How do you cover exposed hydrophobic side chains when charged and polar ones sit right beside them? That is the problem at this mostly helical site on a bacterial RsbT co-antagonist protein RsbRD N-terminal domain-containing protein.

The target sequence is: MELPIYEVLQRNEQHILAEWRSKVFSQVPHVSLSGSTSKSQFTDPISYNIEKDTAVIFKWLIKNADDKDLAEALEEICRLRAVQNSKPSEALGFIWALKQVIHQLLANQKIISSNADGLIDVDERIDEIARQSFDFYCACRAQIYELTVNEIKRMYGRDAG

The starting design, an 83-residue minibinder, is: MLDKKKFKIRVLSNPGSTPEEIEEARKQFEEYLDRAIEEIEKEKGDKELTDEELERAIVLAQQAFILDQPPGGNFYLFMVELD

The predicted pose of the binder on its target:
């Protein structure tokens, strides 16, 4: 049985996504190819992909996407943050921002006390997002370190040739 | 293209990548780098990039490349050196 809180979240999807994305874009270093008004994966790949991935993550949170969709979106965001060399706490800040936005919405609508079990359920799903993101980020950082170390060994393990 | 600026691009890849996959990744990255350089040139109205502007283009190209890769795919990094 779906808890009523998920209906509330679904009804407020566009508001939540707008607030959440605003917080995420303030956290992520942003370089675009131009000042063009047109967004695409080539002119503003960070904005394009974050908008795509946040939509997928929110749909999973409200049980409208499958586990594969979540994993793909989280891997992509974590891969980006790892390449940006972000600290783990900063790289995972998008999850914190989502929780803050949802809790503020529910508080503003005075829903929390009447939906305590629902909020616990939502928070457990947010915790699952956090667990997967941590694993993806660490895996990406490990790959980057391995490639970097191997290149350094290649450079200094041979005469300049 | 990069023929006006002589770049040496080294691809760092997982051991399981084939030479063909590595060369394809290099060409894709070069396309992103060319685009990034062109957009910076358009913004400033000048064909001369500073070292800082070039580094910005390289970072942007790496991010665009990473975000265009399929989920679960091989991981590539690019080292760009001038002539």
């Amino acid at each position: 049985m779906e808890l009523p809180i998920y209906e509330v979240l679904q009804r407020n999807e566009q508001h939540i996504l707008a607030e959440w994305r605003s917080k995420v874009f303030s956290q992520v270093p942003h370089v675009s190819l131009s000042g063009s008004t047109s967004k695409s994966q080539f002119t503003d790949p960070i904005s394009y992909n974050i908008e795509k991935d946040t939509a997928v993550i929110f749909k999973w949170l409200i049980k409208n996407a499958d586990d594969k969709d979540l994993a793909e979106a989280l891997e992509e965001i974590c891969r980006l943050r790892a390449v940006q060399n972000s600290k783990p706490s900063e790289a995972l800040g998008f999850i914190w921002a989502l929780k803050q936005v949802i809790h503020q919405l529910l508080a503003n609508q005075k829903i929390i006390s009447s939906n305590a079990d629902g909020l616990i359920d939502v928070d457990e799903r947010i915790d699952e997002i956090a667990r997967q993101s941590f694993d993806f980020y660490c895996a990406c950082r490990a790959q980057i370190y391995e490639l970097t170390v191997n290149e350094i060994k290649r450079m200094y393990g041979r005469d300049a040739g | 293209m990069l023929d006006k600026k002589k770049f040496k691009i080294r691809v760092l890849s997982n051991p399981g990548s084939t030479p063909e996959e590595i060369e394809e990744a290099r060409k894709q990255f070069e396309e992103y780098l060319d685009r990034a350089i062109e957009e910076i040139e358009k913004e400033k109205g000048d064909k001369e990039l500073t070292d800082e502007e070039l580094e910005r283009a390289i970072v942007l190209a790496q991010q665009a490349f990473i975000l265009d890769q399929p989920p679960g795919g091989n991981f590539y990094l690019f080292m760009v050196e001038l002539d």

All structures and binding effects here are computed predictions, not laboratory measurements. Each trial makes replacements in the incumbent, the best binder so far.

Trial 1 is F75→L, in a binder loop where phenylalanine rests against target R79, Q143, I144 and L147. Were the binder to take on this replacement, the predicted result would be improved binding, so it is carried forward. Leucine keeps all those partners except R79, which now hydrogen bonds to the backbone of binder G73. The smaller side chain may leave room for that bond.

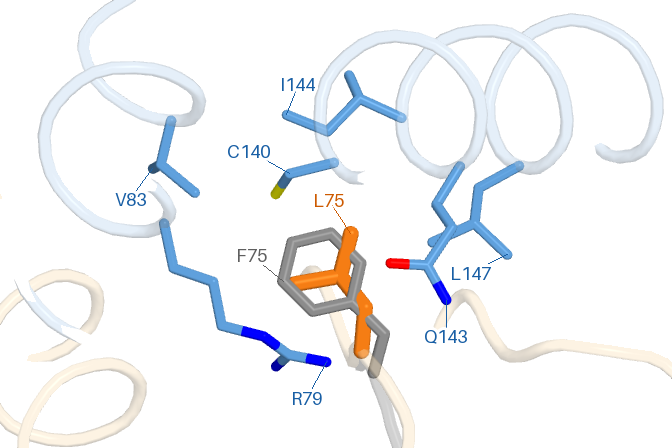
F75→L beside target R79, Q143, I144 and L147, with the old side chain gray, the new one orange and target residues blue. These views use one predicted model apiece and draw its polar contacts as dashes; the text counts only contacts that most of the models share.

Trial 2 is A64→D/I66→K in the binder's second helix, where A64 touches target P45 and I66 touches target R79 and V83. Set against the incumbent, this variant is predicted to be a far weaker binder and is dropped. No reliable bound arrangement emerges. Charging two nonpolar contacts, with lysine near an arginine, is plausibly costly, but the two effects cannot be separated.

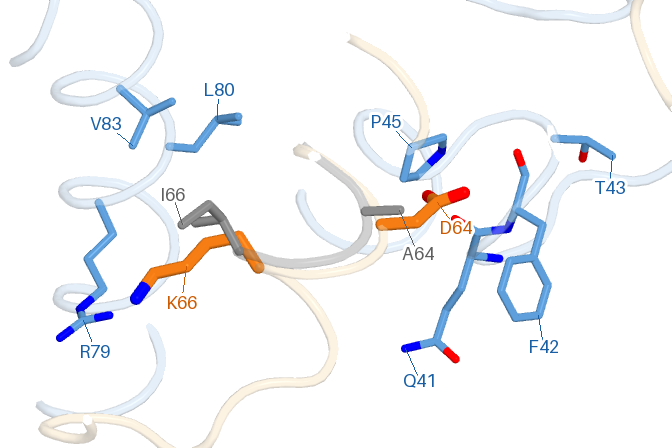
A64→D/I66→K laid onto the incumbent's pose, near target P45, R79 and V83.

Trial 3 is L67→E, on the same helix, where leucine contacts target P45, N49, E76 and L80. Computationally, the variant binds less favorably than the incumbent, which stays. Glutamate touches target P45 and I46 and hydrogen bonds to N49, but leaves E76 and L80, and several packing contacts elsewhere disappear. The new hydrogen bonds probably do not repay the cost of stripping water from a carboxylate.

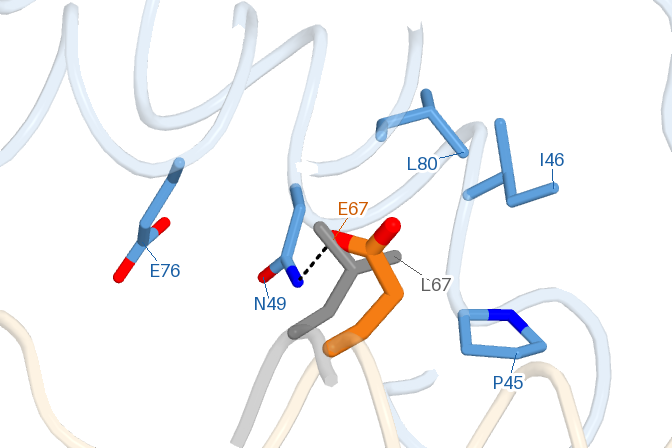
L67→E among target P45, I46, N49, E76 and L80.

Trial 4, L67→N, replaces the same leucine with a neutral amide. The modelled complex binds less tightly than the incumbent's, so leucine remains. Asparagine retains only target N49, and binder Q63 loses target L80. This suggests that polarity is unwelcome here even without a charge.

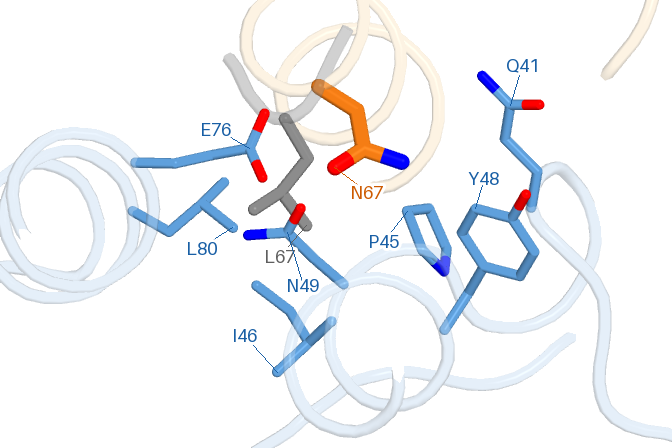
L67→N with target P45, N49, E76 and L80.

Trial 5 is L12→G/P71→S. Binder L12, on the first strand, lies against target L147 and E151, while loop residue P71 meets target E72. With both replacements, the expected result would be essentially unchanged binding, and the incumbent stays. Glycine only grazes L147, serine hydrogen bonds to target E75, and new hydrogen bonds reach target Q143 and R79 as other contacts lapse. Gains and losses may simply cancel.

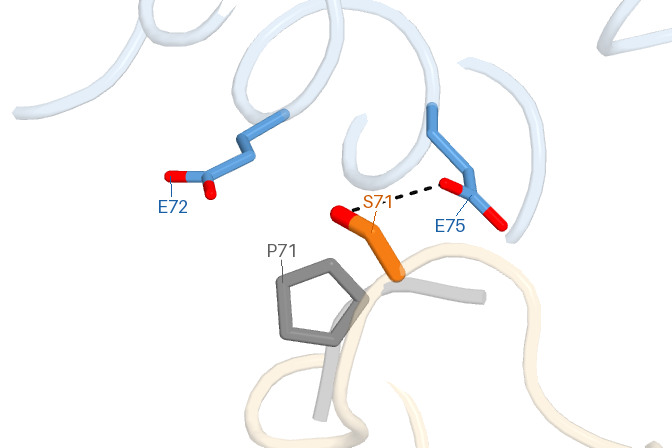
P71→S beside target E72 and E75.

Trial 6 is P15→S/L67→N, pairing a loop proline that has no consistent target partner with the leucine that meets target P45, N49, E76 and L80. Against the incumbent, the variant is a weaker predicted binder and is set aside. Serine finds no partner either, and asparagine again holds only N49. Since L67→N alone also falls short, it is the likely cause.

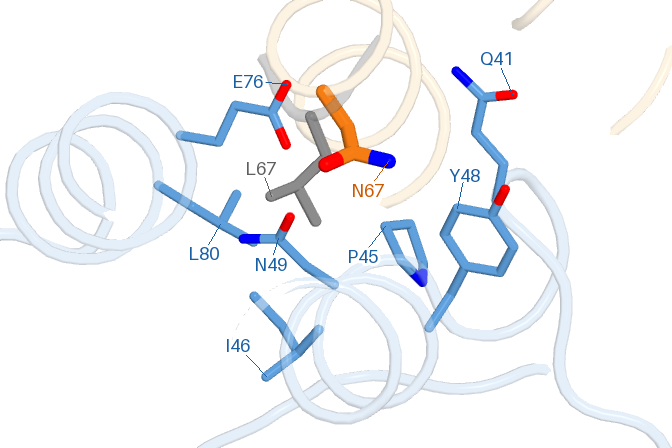
L67→N from the paired replacement, near target P45, N49, E76 and L80.

Trial 7 is E39→A in the binder's first helix, where glutamate leans on target L33. Computationally, the variant binds far less favorably than the incumbent and is discarded. It has no dependable placement on the target, and that modest contact does not explain so large an effect.

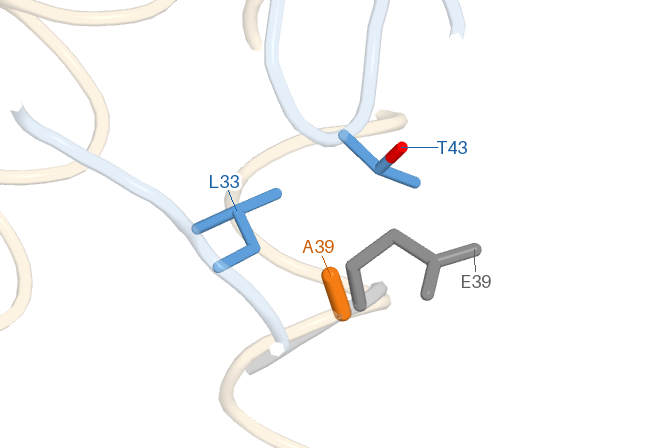
E39→A laid onto the incumbent's pose, with target L33 and T43.

Trial 8 is R56→E/Q63→M in the second helix. Binder R56 just brushes target V31, and Q63 sits on target I46 and L80. The complex is predicted to bind more tightly, making this variant the incumbent. The pose shifts, trading contacts with target L33 for contacts with target H30, which hydrogen bonds to binder E56 and E43. E56 also touches target P29, while methionine keeps I46 and L80 and adds target V28. A flexible nonpolar chain probably suits that patch better than an amide, though neither replacement is tested alone.

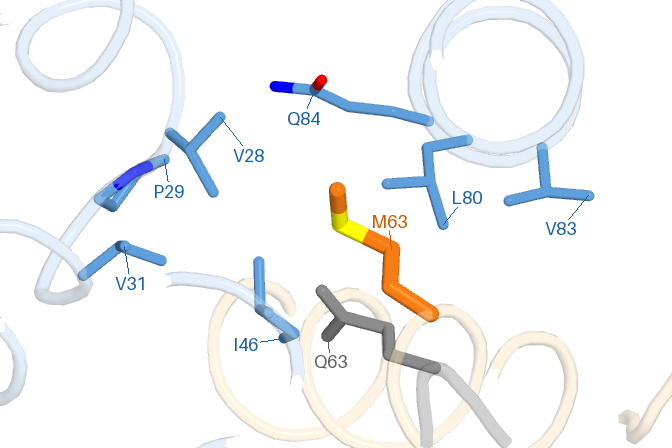
Q63→M among target V28, I46, L80 and Q84.

Trial 9 is A64→S, at an alanine that now only skims target I46. Were the binder to adopt it, the predicted result would be weaker binding, so alanine stays. Serine skims I46 too, while binder I66 gains target L80 and binder V59 loses target Q84. A hydroxyl may be poorly satisfied here, but the contacts give no clear explanation.

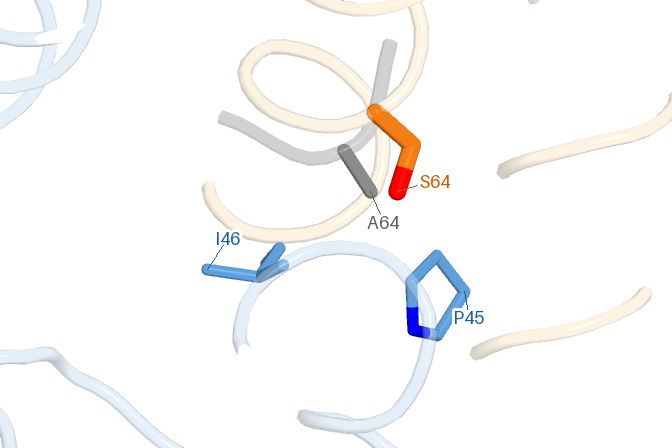
A64→S next to target P45 and I46.

Trial 10 is I66→L/L67→H. In the incumbent, I66 touches target V83, and L67 touches target I46, N49, E76 and L80. The variant is modelled as a much weaker binder and is not kept. Leucine 66 reaches target R79, L80 and V83, whereas histidine meets only target P45 and N49. Earlier polar replacements at 67 make histidine the likelier cause, without clearing I66→L.

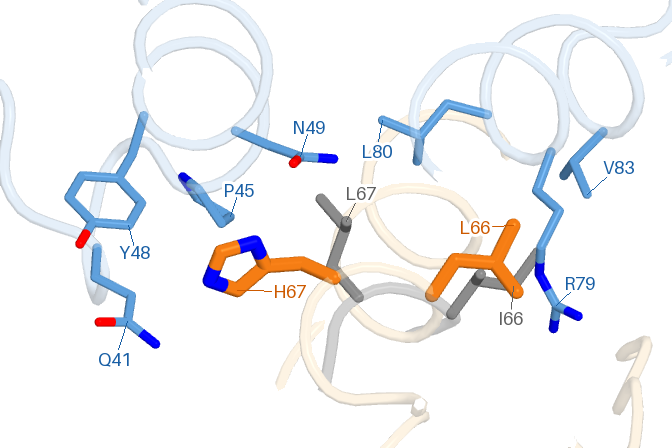
I66→L/L67→H with target P45, N49, R79, L80 and V83.

Trial 11 is R10→P/L12→R on the first strand, where R10 forms a salt bridge with target E151 and L12 covers target L147 and E151. Computationally, this binder compares very unfavorably with the incumbent, which stands. Proline makes no lasting contact, the new arginine scarcely reaches L147 and E151, and the pose shifts, breaking the bond from binder E43 to target H30. The lost salt bridge, lost packing and proline's disruption of a strand could all contribute.

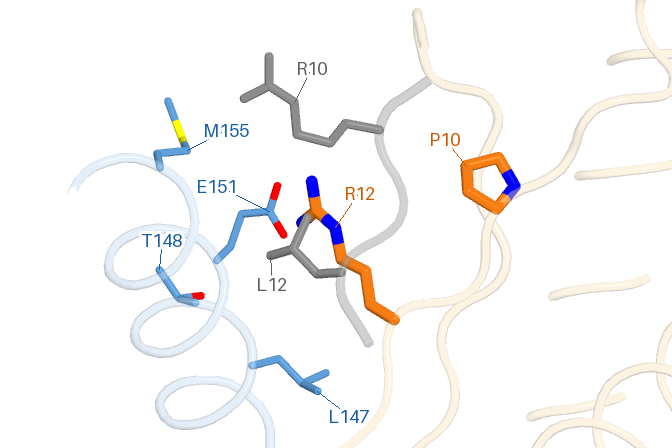
R10→P/L12→R near target L147, T148, E151 and M155.

Trial 12 is L60→M/L67→K in the second helix, with L60 resting on target H30 and L67 on target I46, N49, E76 and L80. The predicted complex is far less tight than the incumbent's, and the pair is dropped. Its geometry is too uncertain to read contacts from. A penalty for lysine would fit the other polar replacements at 67, although methionine's share is unknown.

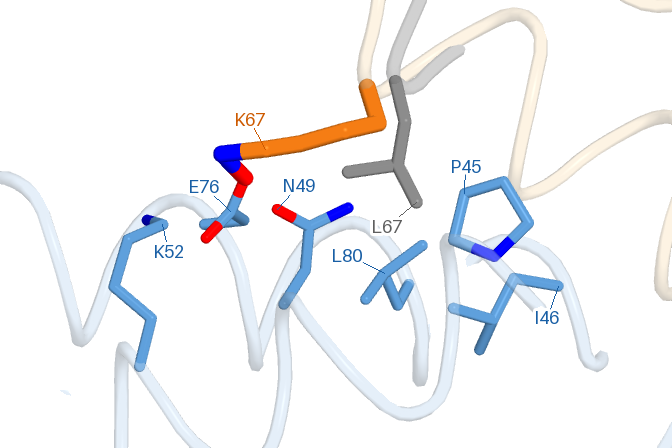
L67→K with target I46, N49, K52, E76 and L80.

Trial 13 is R35→T, at a first-helix arginine with no persistent target contact in the incumbent. Taking it on would be expected to weaken binding, so arginine is retained. Threonine makes no regular contact either, leaving the result unexplained.

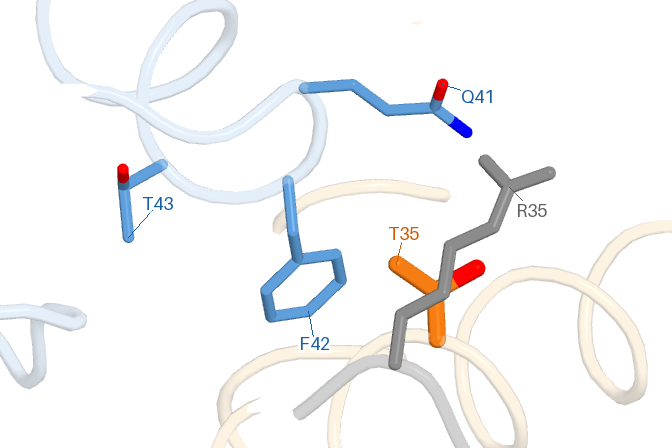
R35→T near target Q41, F42 and T43.

Trial 14 is V59→L/L67→A in the second helix, where V59 touches target Q84 and L67 touches target I46, N49, E76 and L80. Set against the incumbent, the variant is a stronger predicted binder and takes its place. Leucine 59 spans target V83 and Q84. Alanine fits against target P45, I46 and N49, with a backbone hydrogen bond to N49. Binder Y32 gains target P45 and binder I66 gains target L80, though binder E56 leaves target H30. Longer reach at 59 and a small nonpolar group at 67 may seat the helix better, but the credit belongs to the pair.

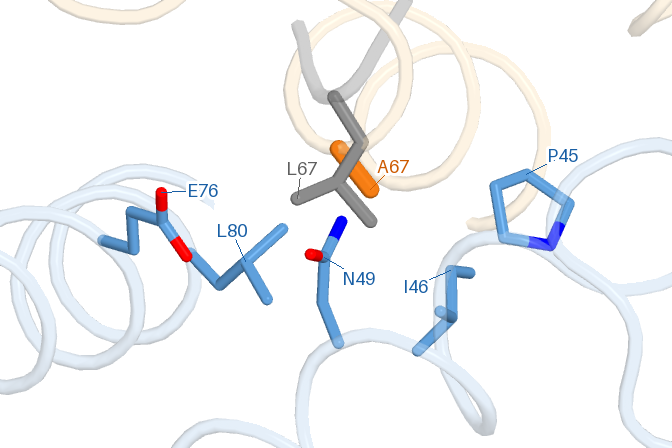
L67→A among target P45, I46, N49, E76 and L80.

Trial 15 is A67→E, replacing the alanine that sits on target P45, I46 and N49. Computationally, the variant binds less favorably than the incumbent, so alanine remains. Glutamate keeps those contacts, reaches target L80 and adds a hydrogen bond to N49, but lies close to target D53 and E76. Repulsion and desolvation probably outweigh the additions.

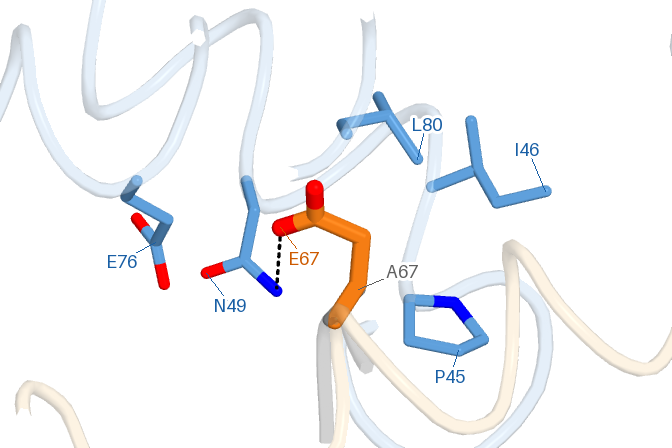
A67→E beside target P45, I46, N49, E76 and L80.

The overall best is the trial 14 design, carrying R56→E/V59→L/Q63→M/L67→A/F75→L. It is predicted to bind far better than the start, with a confidently modelled interface.

Its sequence is: MLDKKKFKIRVLSNPGSTPEEIEEARKQFEEYLDRAIEEIEKEKGDKELTDEELEEAILLAQMAFIADQPPGGNLYLFMVELD

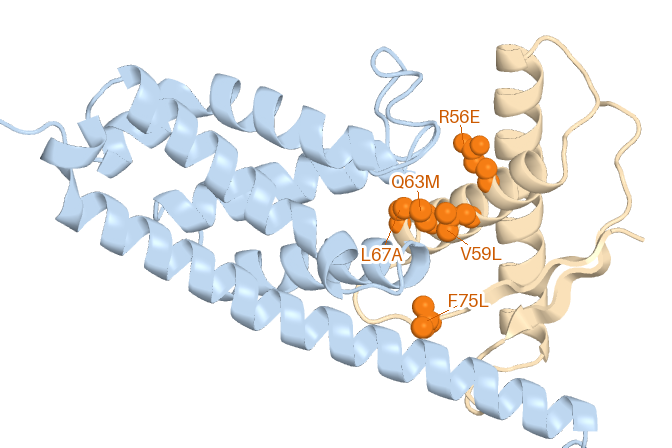
The whole final complex, with the target pale blue, the binder pale orange and side chains that differ from the start as orange spheres.

The predictions favor a largely nonpolar face on the binder's second helix: leucine at 59 against target V83 and Q84, leucine at 60 against target P29 and H30, methionine at 63 among target V28, I46 and L80, isoleucine at 66 by target V83, and alanines at 64 and 67 near target I46. Binder L12, L75 and L77 cover another patch around target L147. Polar anchors join binder R10 to target E151 and binder E43 to target H30, while binder E56 rests on target P29. Many of these preferences come from paired replacements or contacts alone.

The predictions also favor keeping binder E39, despite its unclear role, and R35, which hydrogen bonds to the backbone of target F42 in the final model. They argue against combining proline at 10 with arginine at 12 and, most consistently, against polar or charged side chains at 64 and 67, even ones that add hydrogen bonds.